# Fitting an antibody to a DUF2845 protein

The target is a DUF2845 domain-containing protein from Thiorhodovibrio, and the sequence here may represent just one domain. The binder is an antibody Fv with a heavy chain (HC) and a light chain (LC), each numbered sequentially.

Target: MNRHRRFMGAGTRLLLLVALWLGFTSGAWALRCGNHLVAEKDPSQKLVRYCGQPASVERLEDRRAVQAFDRQVGGYVTTFESIPYEIWTYNFGPQRFMMRITVREGLITRIESAGYGY

Starting antibody: VH: QVQLQESGPGLVKPSETLSVTCTVSGGSISSIIYQWGWIRQPPGKGLEWIGSITYKGDTYYNPSLKSRVTISVDTSKNQFSLKLSSVTAADTAVYYCARDTADPDFVPRTGDDDENNHWGQGTLVTVSS VL: DIQMTQSPSTLSASVGDSVTITCRASQSISNYLAWYQQKPGKAPKLLIYKASSLESGVPSRFSGSGSGTEFTLTISSLQPDDFATYYCQQKYNLLSTFGQGTKLEIK

A model of the two together, with the target as the first chain:
């Protein structure tokens, strides 16, 4: 854990850490598959192991602004990189929600309902 | 602690539209894990499920009532409502609103297995001339 | 439509007795079955969900069992507060249905 133990008062560091932790703990959902829970922040491999193959996988990309050092300019410039991600859709029949699972870099980042299935 | 409270006219004339509103307090109606339902009970008789709605507006109705039922949600007021058209004396009942889980396998990360079922106190609606 | 049939319709028992109420589904509903207690003038109160899971705050003398098409609610060592009407509800499909009810009366 890299903390700034000597720079700021405990209250200031605590408030910053609490704000970061609150942001990371939001939206913690899971899908129950048999006797197993597969949750946000789990490896996507856990989905295949316990919940089986998805009905579909949609492959998408985000664009992210990044700073890169340019030797000719002698400083940082803004560039863009393409960040792949996937949407896995599970269909568990007409009596269960279809689940849309966002997978980024092999991790489940979001589990959301997509209405009842077929 | 969530609470549900029914409100509306206690008396409705035959052939008119019955309307009941459920106000949700102590919790938000805008939740992906819940559905919001209506159940009725004629005096001295059993429970009859009428229908449900999600906060996104997905509705599910009892087929025997479907032609006469509309359920709606107003997230800005934290309310959902029932309308039942063309009523007769057979529609006299205590009307309950309820919260229930929308999908038993879509749960919090903690795996909390408790049923999230809550009922209002019920309101009697009488259909009479 | 999934039909839910409760038996018996009326059950007489004394304080301290153990009683069993049965609910039968017209097709398999796995374990998606709830039990409710209702007292006159009150809304139903959830007792058991997923056939056998006890709702928070419900006394341990209540227990549920079964899967598929046959389900039972057992109340051991009846207390005066337990004399009420009991309903089962299937939650297997979106067109949820209730059993017709079982009135538990003091003998």

The site on the target combines strand residues, including W29, A30, R32, F97, M99 and I111, with loop residues such as A28, E40, K41, Q95, R96 and Y116. It offers aromatic surface, available backbone and several positive charges.

All structures and effects on binding described here come from computation, not experiment. Each mutant is compared with the template, the best design up to that point.

## CDR-H3 along the target's strands

The first mutant changes A to F at HC position 102, and the predicted effect is strongly negative. HC A102 rests against target F97 and makes a backbone hydrogen bond to target Y116. With phenylalanine, the complex has no reliable modelled arrangement. A ring probably needs more room than this spot allows.

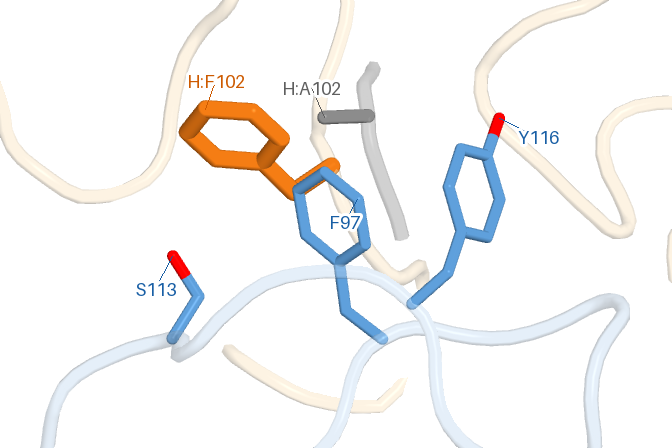
HC A to F at position 102 beside target F97, S113 and Y116, with the old side chain gray, the new one orange and target residues blue. The close-ups each come from a single predicted structure, whose polar contacts are dashed; the text follows the consensus of the predictions, so the two can differ.

Changing F to H at HC position 106 underperforms badly in silico. The phenylalanine sits in a hydrophobic patch formed by target W29, F97, M99 and I111, while the histidine mutant cannot be placed with confidence. Histidine keeps a ring, but a smaller, more polar one that likely suits these neighbors poorly.

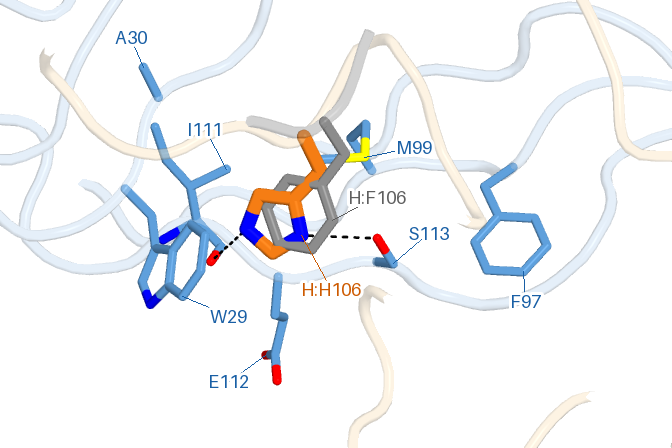
HC F to H at position 106, with target W29, F97, M99 and I111.

R to E at HC position 109 is predicted to weaken binding sharply. HC R109 pairs its backbone with target A28, lies against A28 and A39, and hydrogen-bonds to the backbone of E40. It also sits near the like charge of target K41, so reversal might look attractive, but no trustworthy pose emerges. One possible reason is that glutamate cannot donate a side-chain hydrogen bond to a backbone carbonyl.

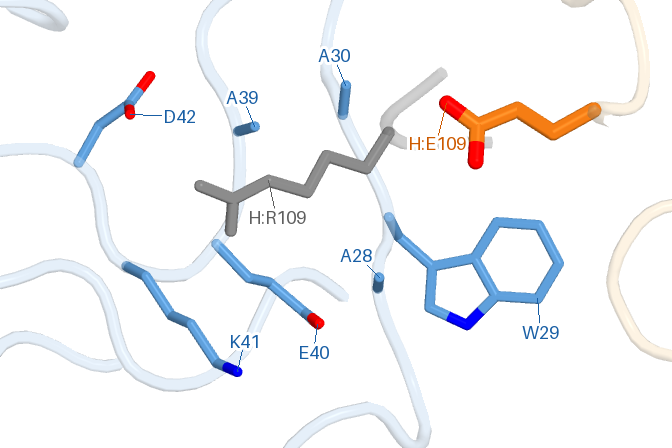
HC R to E at position 109, overlaid on the earlier pose near target A28, A39, E40 and K41.

V to I at HC position 107 is computed to be highly unfavorable. The valine contacts target A30, and their backbones hydrogen-bond. Isoleucine adds just one carbon, yet the binding geometry becomes uncertain. Space beside the paired backbones may be tight.

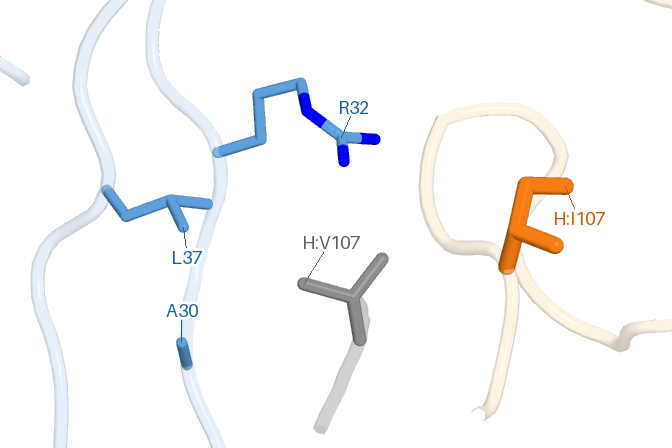
HC V to I at position 107, overlaid on the earlier pose with target A30, R32 and L37.

## The surrounding loops

The mutant with N to S at LC position 31 outperforms the template by a wide margin in silico. Neither residue, in CDR-L1, makes lasting contact with the target, and elsewhere HC D113 loses its salt bridge to target R32. The contacts do not explain the gain, though the smaller side chain might help the loop settle. LC S31 joins the template.

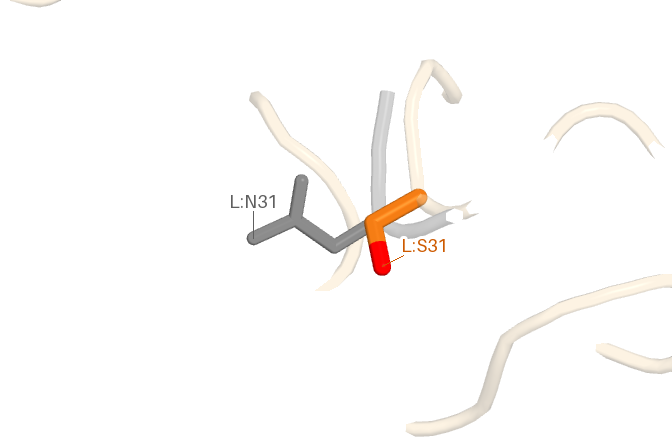
LC N to S at position 31, with the old binder overlaid on the new pose and no target residue close enough to show.

The next mutant combines Y to H at HC position 60, Y to R at LC position 92 and N to Y at LC position 93, and the predicted effect is about neutral. HC H60 engages target Y116, which the tyrosine only grazed. LC Y93 reaches target Q95 and R96, where the asparagine had no stable contact, while LC R92 trades a faint touch on Q95 for a place near the like charge of R96. Meanwhile, HC A102 and D103 lose their hydrogen bonds to target Y116 and F97. Gains and losses may cancel, and the template stays as it is.

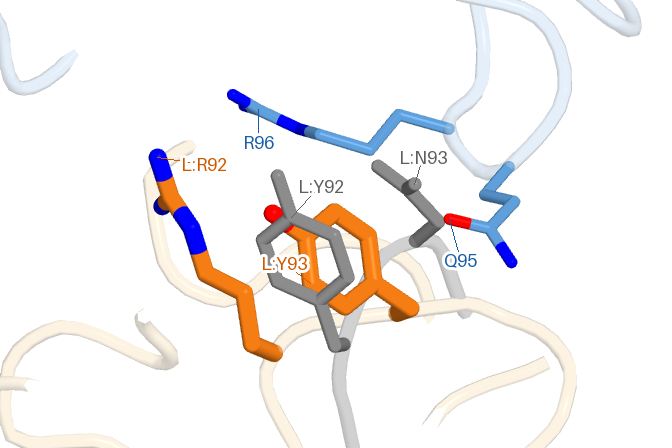
LC N to Y at position 93 and Y to R at position 92 near target Q95 and R96, with the old binder overlaid on the new pose.

I to R at HC position 33 leaves predicted binding essentially unchanged. Both residues lean on target W29 from CDR-H1, so arginine's long stem can plausibly stand in for isoleucine. The change is not kept at this stage.

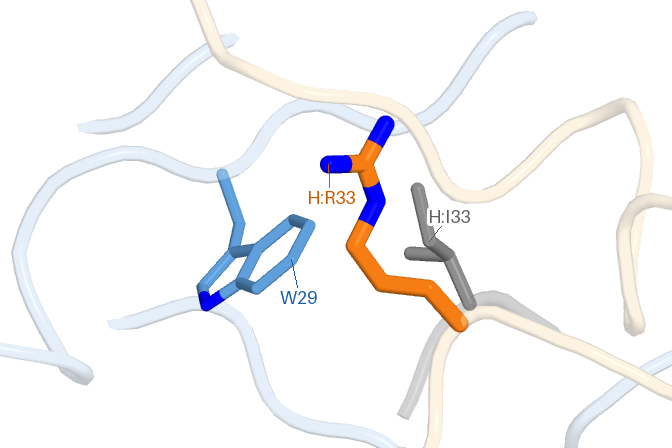
HC I to R at position 33 beside target W29.

## CDR-H3 and neighboring CDR-L3

For T to G at HC position 110, the predicted effect is strongly negative. The threonine has no persistent target contact, yet the glycine mutant lacks a dependable pose. Glycine may make the loop too flexible to hold its contacting residues in place.

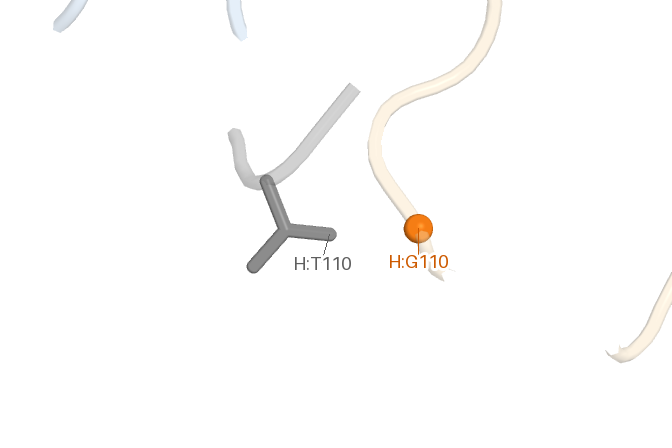
HC T to G at position 110, overlaid on the earlier pose, with no target residue close enough to show.

F to V at HC position 106 is predicted to weaken binding greatly. In this template the ring covers target W29, F97 and M99, and with valine the placement again becomes unreliable. Together with the histidine result, this suggests that the patch needs a side chain that is both large and nonpolar.

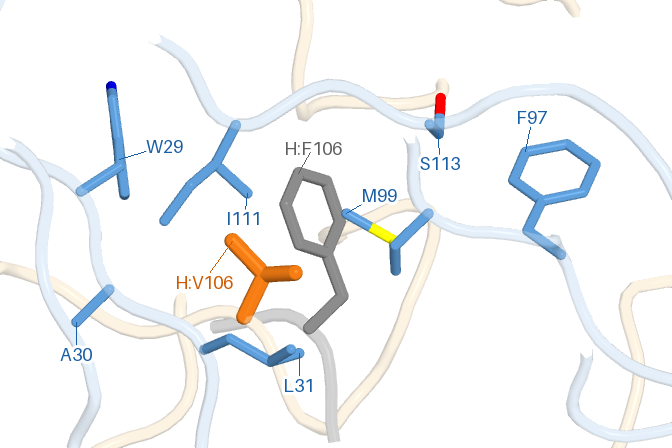
HC F to V at position 106, with target W29, F97, M99 and I111.

Y to Q at LC position 92 falls far short of the template in silico. Both residues merely brush target Q95, so the contacts leave the drop unexplained. Arginine was tolerated here alongside other changes, so a strict need for tyrosine does not follow.

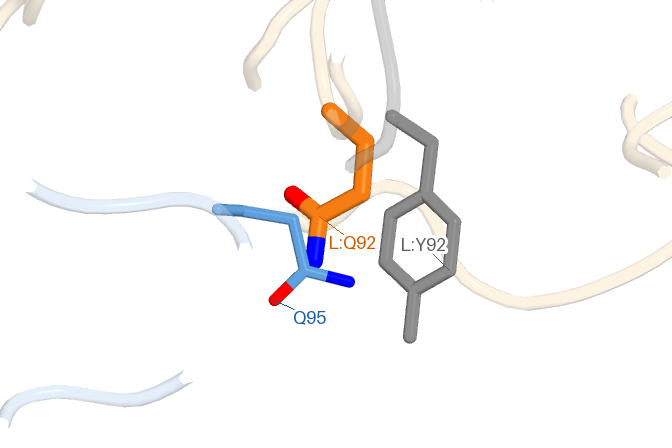
LC Y to Q at position 92 near target Q95, with the old binder overlaid on the new pose.

D to P at HC position 105 is computed to be very unfavorable. The aspartate forms salt bridges with target R32 and R96 and pairs its backbone with R32. Proline has neither a negative charge nor a backbone NH, which probably explains why no convincing complex is modelled.

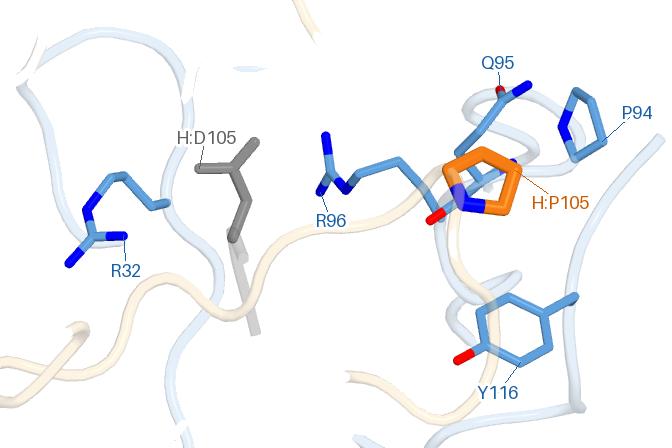
HC D to P at position 105, overlaid on the earlier pose with target R32, Q95 and R96.

## The edges of the interface

A mutant combining I to R at HC position 33, R to K at HC position 109 and S to T at LC position 53 is predicted to strengthen binding. HC R33 keeps the contact with target W29, and LC position 53 has no steady contact either way. HC K109 preserves arginine's contacts with target A28 and A39, adds a hydrogen bond to the backbone of G27, and no longer sits close to the charge of K41. The lysine may fit better, but it is never tested alone, so the credit belongs to the set. All three changes enter the template.

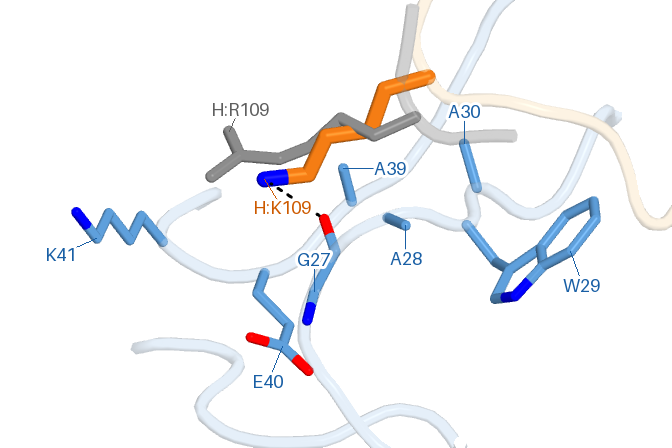
HC R to K at position 109, with target G27, A28, A39, E40 and K41.

Y to R at LC position 32 underperforms in silico. The tyrosine lies against target Q95 and hydrogen-bonds to it, whereas arginine makes no consistent contact. Losing that support is a likely cause, and added positive charge may be unwelcome at this arginine-bearing site.

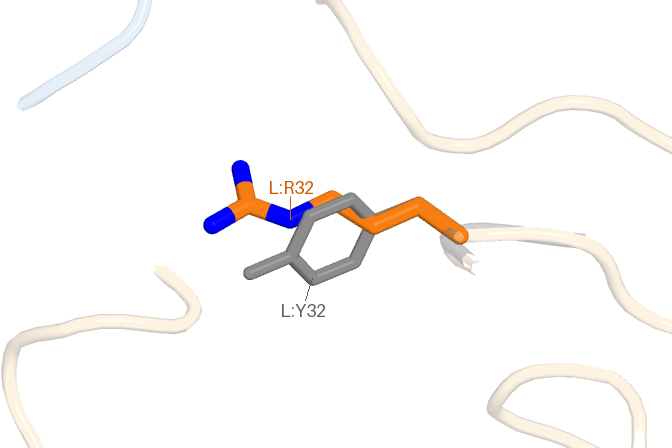
LC Y to R at position 32, with the old binder overlaid on the new pose and no target residue close enough to show.

T to L at HC position 101 has a positive predicted effect. Neither side chain holds a contact with the target, but others shift: HC Y60 meets target Y116, HC F106 reaches I111, and HC K109 moves its hydrogen bond from the backbone of G27 to that of E40. Some contacts with target R32 and R96 are lost. Leucine may act indirectly by adjusting CDR-H3, and it is kept.

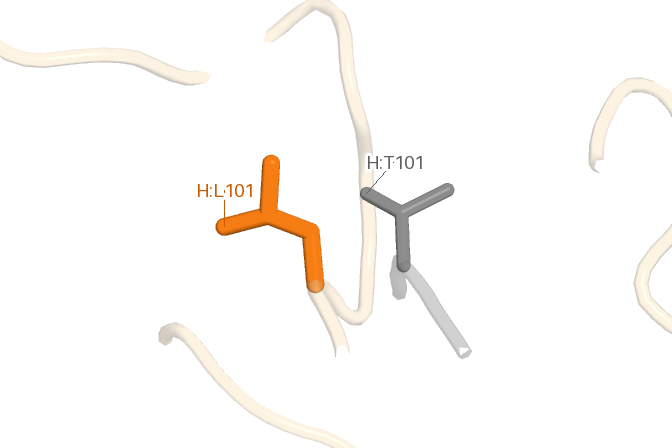
HC T to L at position 101, with no target residue close enough to show.

## The whole interface

The best design carries HC R33, L101 and K109 with LC S31 and T53. It far outperforms the starting antibody in silico, and its interface is confidently modelled.

Final antibody: VH: QVQLQESGPGLVKPSETLSVTCTVSGGSISSIRYQWGWIRQPPGKGLEWIGSITYKGDTYYNPSLKSRVTISVDTSKNQFSLKLSSVTAADTAVYYCARDLADPDFVPKTGDDDENNHWGQGTLVTVSS VL: DIQMTQSPSTLSASVGDSVTITCRASQSISSYLAWYQQKPGKAPKLLIYKASTLESGVPSRFSGSGSGTEFTLTISSLQPDDFATYYCQQKYNLLSTFGQGTKLEIK

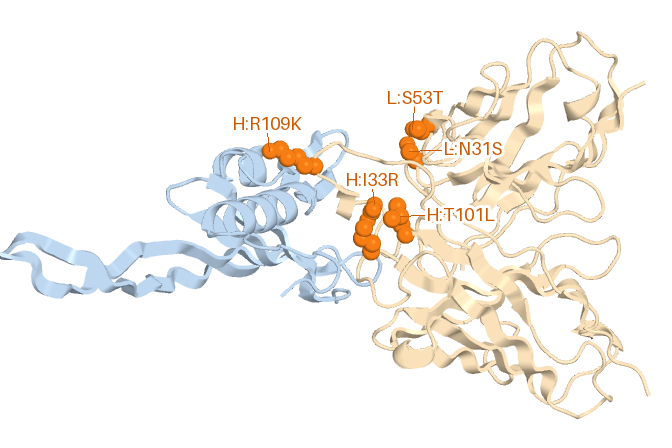
The final complex, with the target pale blue, the binder pale orange and side chains that differ from the start as orange spheres.

The predictions favor a CDR-H3 that pairs its backbone with target A28, A30 and R32. Along it, they favor a small residue at HC 102, aspartates at HC 103 and 105 facing the target's arginines, phenylalanine at HC 106 in the hydrophobic patch, compact valine at HC 107, and a positive hydrogen-bond donor at HC 109. Around it, HC 33 can cover target W29 with isoleucine or arginine, and tyrosines at LC 32 and 92 are worth keeping near target Q95. Serine at LC 31 and leucine at HC 101 are predicted to help without steady target contact.

The same predictions argue against extra bulk at HC 102 or 107, a smaller or more polar residue at HC 106, proline at HC 105, an acid at HC 109 and glycine at HC 110.